Student: Which surface of the target does this nanobody cover?

The target, a bacterial UPF0033 domain-containing protein: METLDLRGLLCPLTWARTKYALSRLKPGADLLVLVDHRPAVPDIRRNAEETGNEVVSSRETDPGVWEMVLRKG

The starting nanobody: QVQLVESGGGLAQAGGSLRLSCAASGRSIDDFLNAWFRQPPGKEREFVAAGIESDDELYYADSVKGRFTISRDNAKNTVYLQMNSLKPEDTAVYYCAAYDLLVTSPSGEFEYWGQGTQVTVSS

Backbone model:
């Protein structure tokens, strides 16, 4: 599973970089994304689903830090 | 090494237009997420626009949507910001910046920045 650390980035750049990473994956592959910008979580979820990808999980692992697992569609 | 040089700033009247250029050297603009930021007087630097070569989606701050357009010319290795319907609140130093897509970093910071170009919009 590929890991993408986007802590320090803000919307919409968090999605821009995530979309690029997903575009390089084969269907069914998973991507772990780390963000520390609260609005990035719903933004990435919405955009991933709108572009045919799945949000497998999303959880706050530390205060202000989220781990999202996305699956390439 | 990568260098970014902005040009095209200056004085405009409200409702007017300016086009900023960001000439890159050292590496292709295709290797980056290319962005424009601005720093208004007495305020923090803020995001304006961004794009990636392999992605037809462009990204804009809400305050500039419909008025500003980011674009690129790969032959000149240059990124542009077309600014239309300018307002006094668009007055700022504008910076181009590049985020390296080929290296993942935990910092989340843009690695390369231009020197900035002043845009002043009079009412």
């Amino acid at each position: 599973m590929e890991t993408l650390d986007l802590r320090g980035l803000l919307c919409p750049l968090t999605w821009a970089r995530t979309k690029y990473a997903l575009s390089r994956l084969k269907p069914g592959a998973d991507l772990l994304v780390l963000v520390d910008h609260r609005p990035a979580v719903p933004d990435i979820r919405r955009n991933a689903e709108e572009t045919g990808n799945e949000v497998v999980s999303s959880r706050e692992t530390d205060p202000g830090v989220w781990e999202m697992v996305l699956r390439k569609g | 090494q990568v260098q970014l040089v902005e040009s095209g700033g200056g004085l405009a009247q409200a409702g007017g237009s300016l086009r900023l250029s960001c000439a890159a050297s050292g590496r292709s603009i295709d290797d980056f997420l290319n962005a424009w930021f601005r720093q208004p007087p007495g305020k923090e630097r803020e995001f304006v626009a961004a794009g990636i070569e392999s992605d037809d989606e462009l990204y804009y701050a809400d305050s500039v949507k419909g008025r500003f357009t980011i674009s690129r010319d790969n032959a000149k290795n240059t990124v542009y910001l077309q600014m239309n319907s300018l307002k006094p609140e668009d007055t700022a130093v504008y910076y181009c910046a590049a985020y390296d897509l080929l290296v993942t970093s935990p910092s989340g910071e843009f690695e390369y920045w231009g020197q900035g170009t002043q845009v002043t919009v009079s009412s």

Tutor: It covers a helix bearing Leu13, Ala16, Arg17, Lys19 and Tyr20, and the preceding loop with Arg7, Leu9 and Pro12. Numbering is sequential along each chain; in our discussion, residues below 30 are the target's and the rest are the binder's. None of these nanobodies has been made or assayed, so structures and outcomes alike are predictions.

Student: Each round is compared with the best design so far, the incumbent. What does p.Ser54Asn + p.Asp55Thr do in CDR2?

Tutor: It scores below the starting design. Asp55 originally rests against target Lys19 and forms a salt bridge, while Ser54 grazes Tyr20. Threonine lacks the charge for that bridge, which may matter, but the variant cannot be placed reliably, so its contacts are unknown.

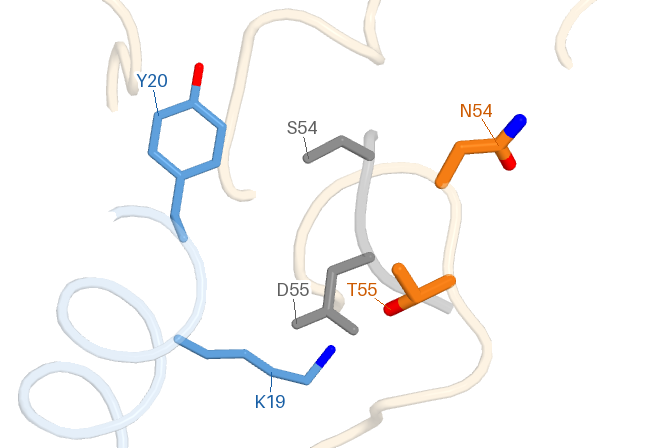
Mutations p.Ser54Asn + p.Asp55Thr near target Lys19 and Tyr20, with old side chains gray, new ones orange and target residues blue. In every panel, a dashed line is a polar contact in that particular model; the discussion ignores those that don't recur across predictions.

Student: And p.Glu57Asp + p.Tyr99Gln?

Tutor: This is a far better predicted binder and becomes the incumbent. In CDR2, the shorter Asp57 keeps the salt bridge to target Lys19 and now also lies against it. In CDR3, Gln99 retains tyrosine's packing against Arg17 and adds a hydrogen bond, while binder Leu33 gains contact with the same arginine. Closer pairing with these basic residues probably helps, though neither mutation can be credited alone.

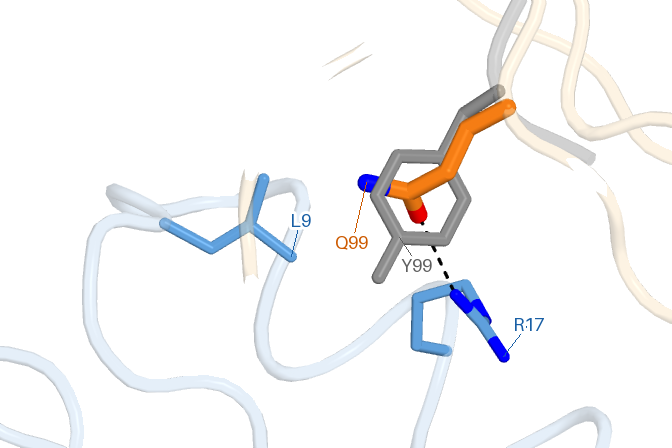
Mutation p.Tyr99Gln with target Leu9 and Arg17.

Student: How does p.Tyr59Ile + p.Asp100Glu compare with that?

Tutor: It scores far below. In the incumbent, CDR2's Tyr59 covers target Pro12 and Ala16, whereas Asp100 only brushes Arg17. No dependable pose emerges for the variant, but isoleucine may be a poor substitute for a broad ring on that nonpolar patch.

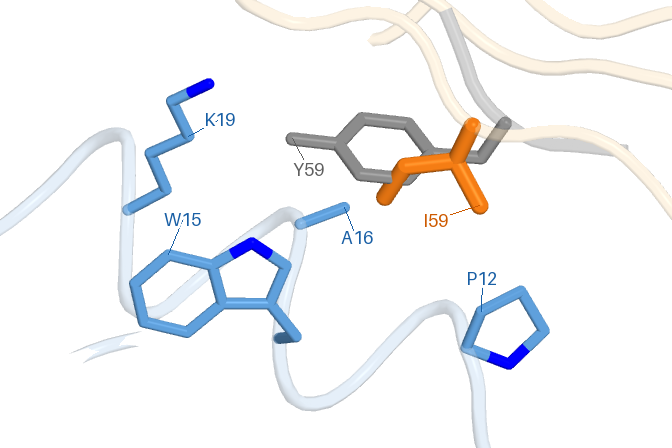
Mutation p.Tyr59Ile beside target Pro12, Trp15, Ala16 and Lys19.

Student: What about p.Asp56Asn + p.Gln99Pro?

Tutor: The predicted effect is strongly negative. Asp56 has little contact with target Lys19 to lose, but proline cannot supply Gln99's hydrogen bond to Arg17 and could distort CDR3. That is inference, since the variant's placement is uncertain.

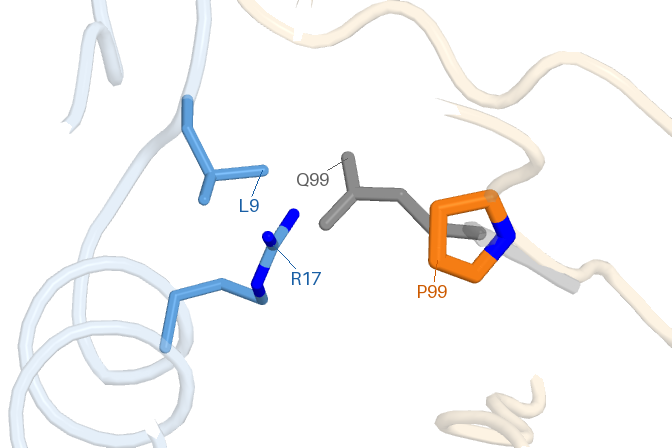
Mutation p.Gln99Pro, overlaid on the earlier pose, with target Leu9 and Arg17.

Student: What comes of p.Leu101Thr + p.Ser105Arg in CDR3?

Tutor: A poorer predicted binder. Leu101 lies against target Arg17 and Tyr20. Thr101 still meets Tyr20 and has a backbone hydrogen bond to Arg17, but no longer packs against that arginine. Arg105 just reaches Asp5, where serine has no lasting contact, apparently too little to compensate.

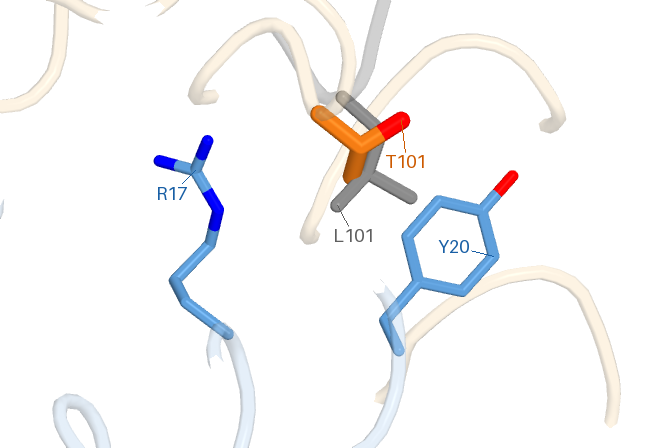
Mutation p.Leu101Thr with target Arg17 and Tyr20.

Student: And p.Asp57Glu + p.Gly108Val?

Tutor: That pair scores far below the incumbent. Glu57 keeps the salt bridge to target Lys19 without the packing, and binder Asp55 engages the lysine too. In CDR3, Gly108's backbone-to-backbone hydrogen bond with Arg7 gives way to a faint touch from valine. Glycine may permit a backbone shape or close approach that valine hinders.

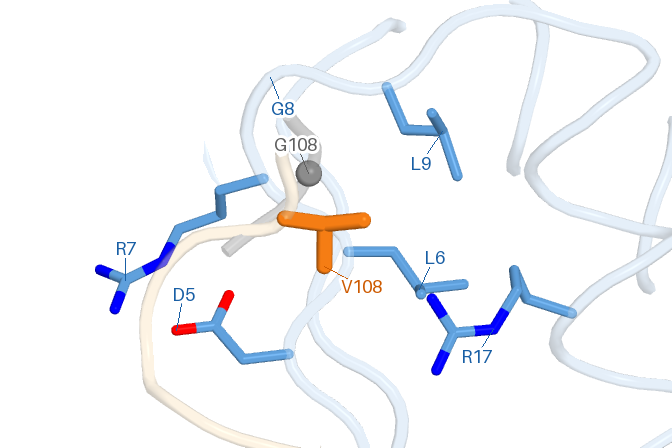
Mutation p.Gly108Val beside target Asp5 through Leu9, and Arg17.

Student: How does p.Leu101Met + p.Gly108Glu fare?

Tutor: It is a much poorer predicted binder. Met101, like threonine, contacts target Tyr20 and bonds to Arg17 through its backbone, without leucine's packing on the arginine. Glu108 loses the Arg7 bond and has no stable partner. A new contact between binder Pro106 and target Asp5 seems insufficient to offset this.

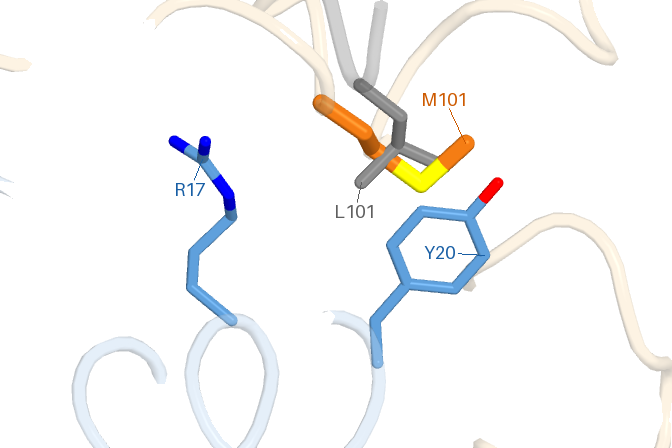
Mutation p.Leu101Met with target Arg17 and Tyr20.

Student: What happens with p.Gln99Ala + p.Leu101Gln?

Tutor: The predicted effect is large and negative. Ala99 hardly reaches target Arg17, and Gln101 only skims Tyr20 and Arg24, so both positions give up their hold on Arg17. That likely outweighs new contacts from binder Asp31 to Tyr20, Phe37 to Leu13 and Leu102 to Ala21.

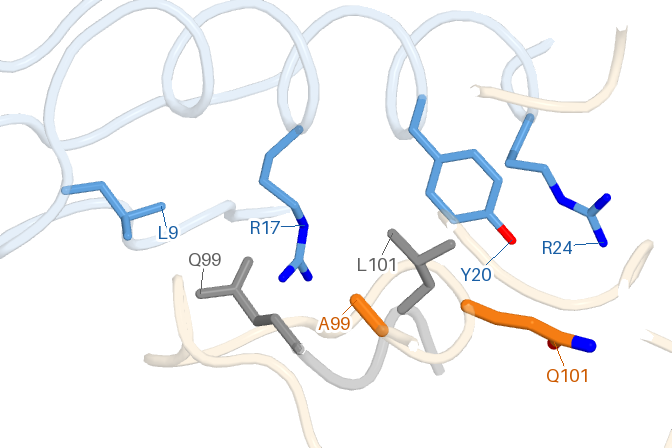
Mutations p.Gln99Ala + p.Leu101Gln among target Leu9, Arg17, Tyr20 and Arg24.

Student: And p.Leu101Phe + p.Phe110Leu?

Tutor: This round scores far below the incumbent. Yet Phe101 still meets target Arg17 and Tyr20, Leu110 keeps phenylalanine's contact with Leu13, and binder Phe37 joins it there. The contacts do not explain the drop.

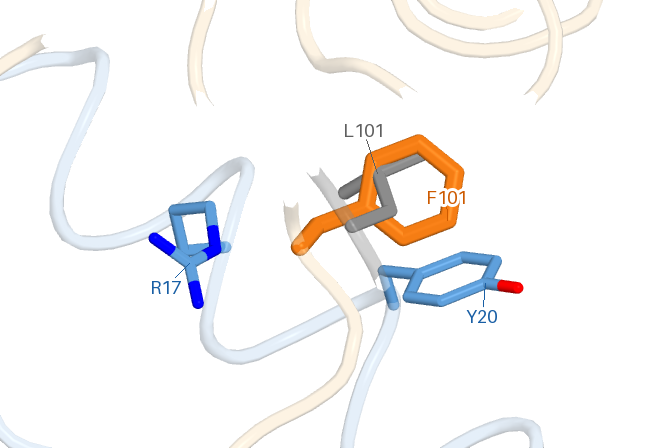
Mutation p.Leu101Phe with target Arg17 and Tyr20.

Student: Back in CDR2, what does p.Ile52Thr + p.Tyr59Arg give?

Tutor: A far poorer predicted binder. Ile52 sits against target Ala16 and Tyr20, and Tyr59 against Pro12 and Ala16. More polar replacements plausibly suit this hydrophobic surface badly, although there is no trustworthy pose to show it.

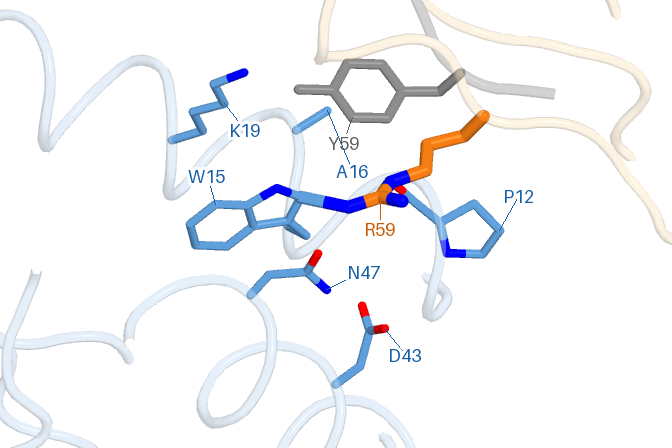
Mutation p.Tyr59Arg with target residues including Pro12, Trp15, Ala16 and Lys19.

Student: What about p.Leu33Asn + p.Gly108Asn?

Tutor: Its predicted effect is strongly negative. The mutations alter CDR1's nonpolar contact with target Arg17 and the glycine that bonds to Arg7. Either could be responsible, and the variant's own contacts are unresolved.

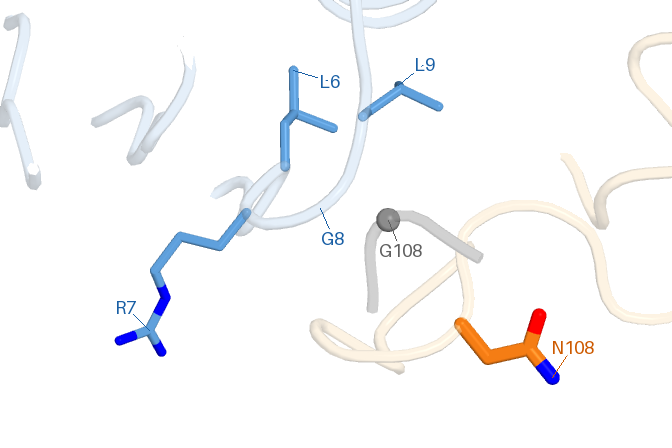
Mutation p.Gly108Asn, overlaid on the earlier pose, beside target Leu6 through Leu9.

Student: And p.Asp57Gln + p.Gly108Trp?

Tutor: It scores below the incumbent. Neutral Gln57 trades the salt bridge and packing at target Lys19 for a hydrogen bond, while binder Asp55 takes over both roles. Trp108 merely grazes Arg7, without the backbone bond. The neighboring acid may cushion the first loss, but no new contact replaces the second.

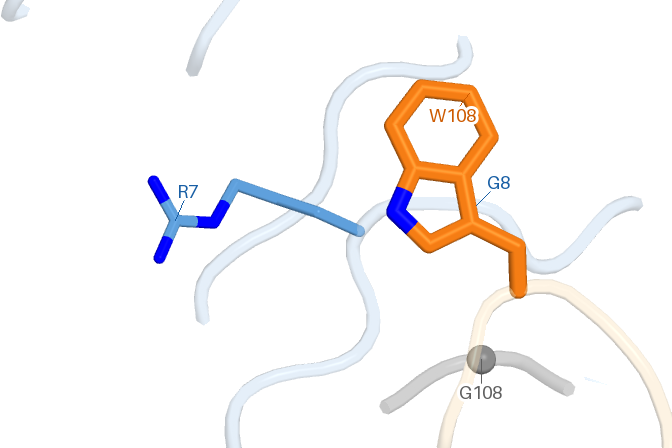
Mutation p.Gly108Trp near target Arg7 and Gly8, with the old binder overlaid on the new pose.

Student: How does p.Ala50Ile + p.Gly108Met turn out?

Tutor: It is a much poorer predicted binder. CDR2's Ala50 lightly touches target Leu13, and Gly108 bonds to Arg7. Enlarging these small residues could crowd the interface, though the modelled complex is too uncertain to tell.

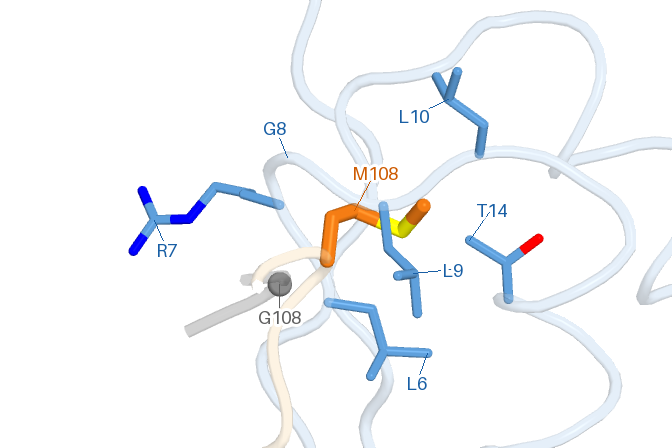
Mutation p.Gly108Met, overlaid on the earlier pose, beside target Leu6 through Leu10, and Thr14.

Student: What does p.Pro106Arg + p.Ser107Gly do?

Tutor: It scores above the incumbent and replaces it. Pro106 and Ser107 make only glancing contacts, as does Arg106, but Gly107 forms a backbone-to-backbone hydrogen bond with Asp5 in the target's strand. Binder Thr104 also bonds to Thr3's backbone and rests on Leu4, although Leu101 loses its packing against Arg17. A more flexible CDR3 may settle along the strand more easily.

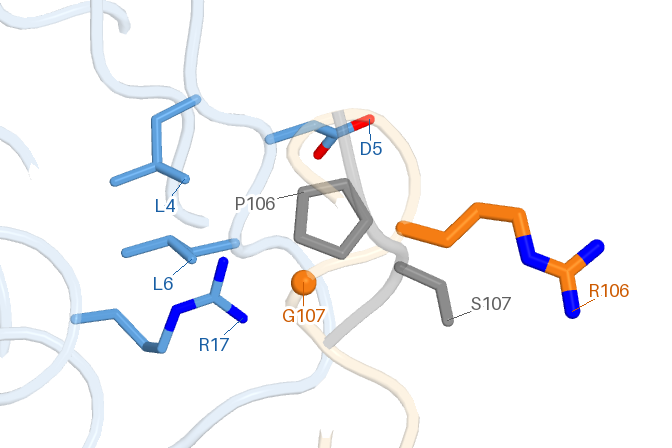
Mutations p.Pro106Arg + p.Ser107Gly with target Leu4, Asp5, Leu6 and Arg17.

Student: And p.Glu53Phe + p.Val103Arg?

Tutor: The predicted effect is positive, so both are carried forward. Position 53 in CDR2 has no steady target contact before or after, and position 103 in CDR3 keeps its backbone hydrogen bond to Arg17. Elsewhere, Asp57 regains packing against Lys19 and Gly108 its bond with Arg7, while Thr104 loses its bond to Thr3. The benefit may be indirect, since the mutated residues' contacts do not explain it.

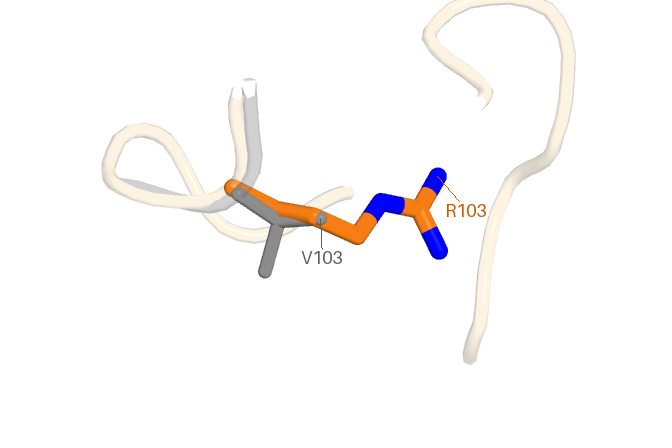
Mutation p.Val103Arg, with no target residue near enough to draw.

Student: How does p.Tyr59Asn + p.Gly107Arg compare?

Tutor: It is a poorer predicted binder. The smaller Asn59 retains target Pro12 but loses Ala16. Arg107 gives up glycine's bond with Asp5 and presses against Arg7, where like charges may repel. Nearby, Gly108 bonds to Asp5, Thr104 to Thr3, and Leu101 swaps its backbone bond to Arg17 for packing.

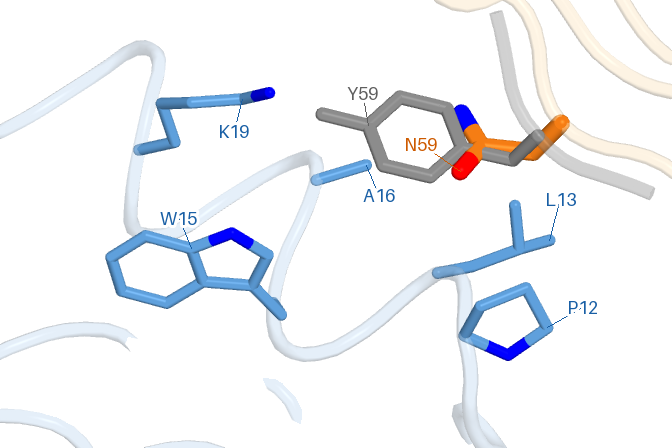
Mutation p.Tyr59Asn with target Pro12, Leu13, Trp15, Ala16 and Lys19.

Student: What about p.Gln99Tyr + p.Gly107Arg?

Tutor: This also scores below the incumbent. Tyr99 lies against target Leu9 and Arg17 without glutamine's hydrogen bond, and Arg107 again exchanges the Asp5 bond for a position near Arg7. Leu101 and Phe110 gain packing, but Leu33 and Arg103 lose contacts with Arg17, and Ile52 with Ala16. Arg107 is a suspect in both rounds, though never isolated.

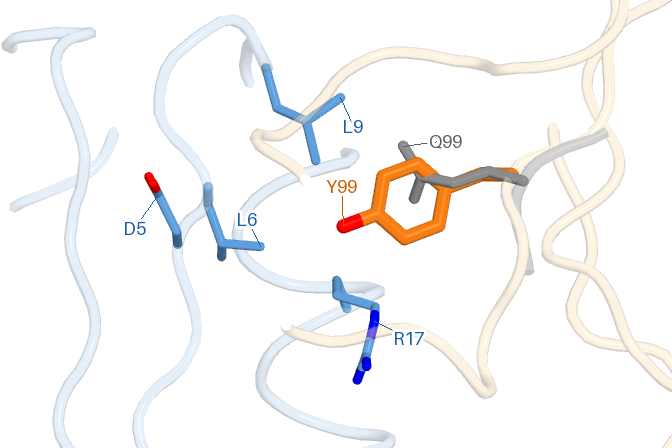
Mutation p.Gln99Tyr with target Asp5, Leu6, Leu9 and Arg17.

Student: And p.Gly108Ser + p.Phe110Trp?

Tutor: The predicted effect is strongly negative. Ser108 touches target Gly8 and bonds to Arg7's backbone through its side chain, replacing glycine's backbone bond, while Trp110 stays on Leu13. Binder Arg106 gains a salt bridge with Asp5 but comes against positive Arg7. Ile52 loses Ala16, and Arg17 loses Gln99's packing and Leu101's backbone bond, suggesting a disturbed fit along the helix.

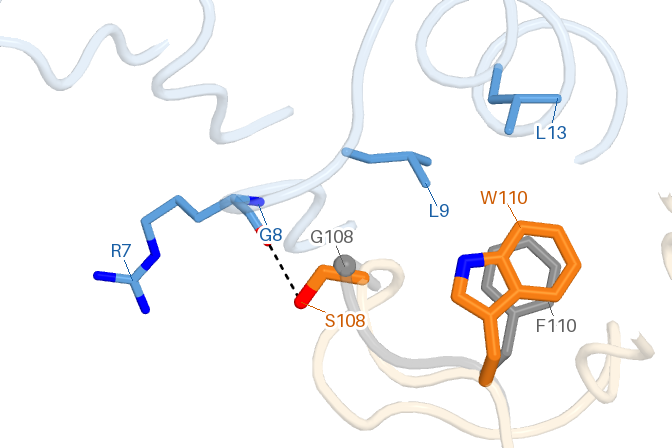
Mutations p.Gly108Ser + p.Phe110Trp with target Arg7, Gly8, Leu9 and Leu13.

Student: What does p.Ser105Lys + p.Phe110Leu do?

Tutor: It scores about level with the incumbent, which stays. Position 105 still just brushes target Asp5, and Gly107's bond to Asp5 is no longer backbone-to-backbone. Leu110 only skims Leu9 and Leu13, but binder Phe37 picks up Leu13 and Tyr59 reaches Trp15, perhaps compensating. This hints that Phe101 is the costlier partner in the earlier round with Leu110, although the backgrounds differ.

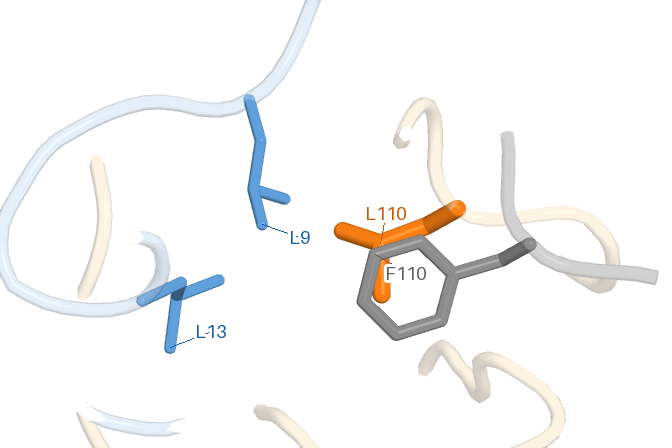
Mutation p.Phe110Leu with target Leu9 and Leu13.

Student: Which design is best overall?

Tutor: The one carrying p.Glu53Phe + p.Glu57Asp + p.Tyr99Gln + p.Val103Arg + p.Pro106Arg + p.Ser107Gly. It is a far better predicted binder than the start, with a confidently modelled interface.

Its sequence: QVQLVESGGGLAQAGGSLRLSCAASGRSIDDFLNAWFRQPPGKEREFVAAGIFSDDDLYYADSVKGRFTISRDNAKNTVYLQMNSLKPEDTAVYYCAAQDLLRTSRGGEFEYWGQGTQVTVSS

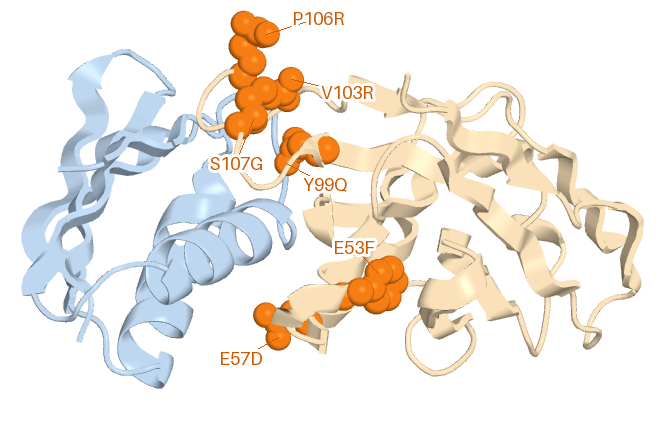
The final complex, with the target pale blue, the binder pale orange and side chains that differ from the start as orange spheres.

Student: So what does this target want from a binder?

Tutor: Because mutations come in pairs, single-position preferences are inferences. On the helix, the predictions favor short, acidic Asp57 against target Lys19, and hydrogen-bonding Gln99 against Arg17, which also bonds to the binder's backbone at 101 and 103. Asp55 pairs with Arg24. Around these they favor nonpolar or aromatic cover: Tyr59 on Pro12 and Ala16, Ile52 and Leu101 on Tyr20, and Leu33, framework Phe47 and Phe110 on Leu13, with leucine tolerable at 110 in one setting.

Along the target's strand and loop, they favor backbone pairing, with Thr104 and Gly107 meeting Asp5 and Gly108 meeting Arg7. They disfavor arginine at 107, beside target Arg7, and giving up Asp57, Tyr59, Gln99 or Leu101. Most persistently, they favor glycine at 108, since every variant with a side chain there scores below its incumbent.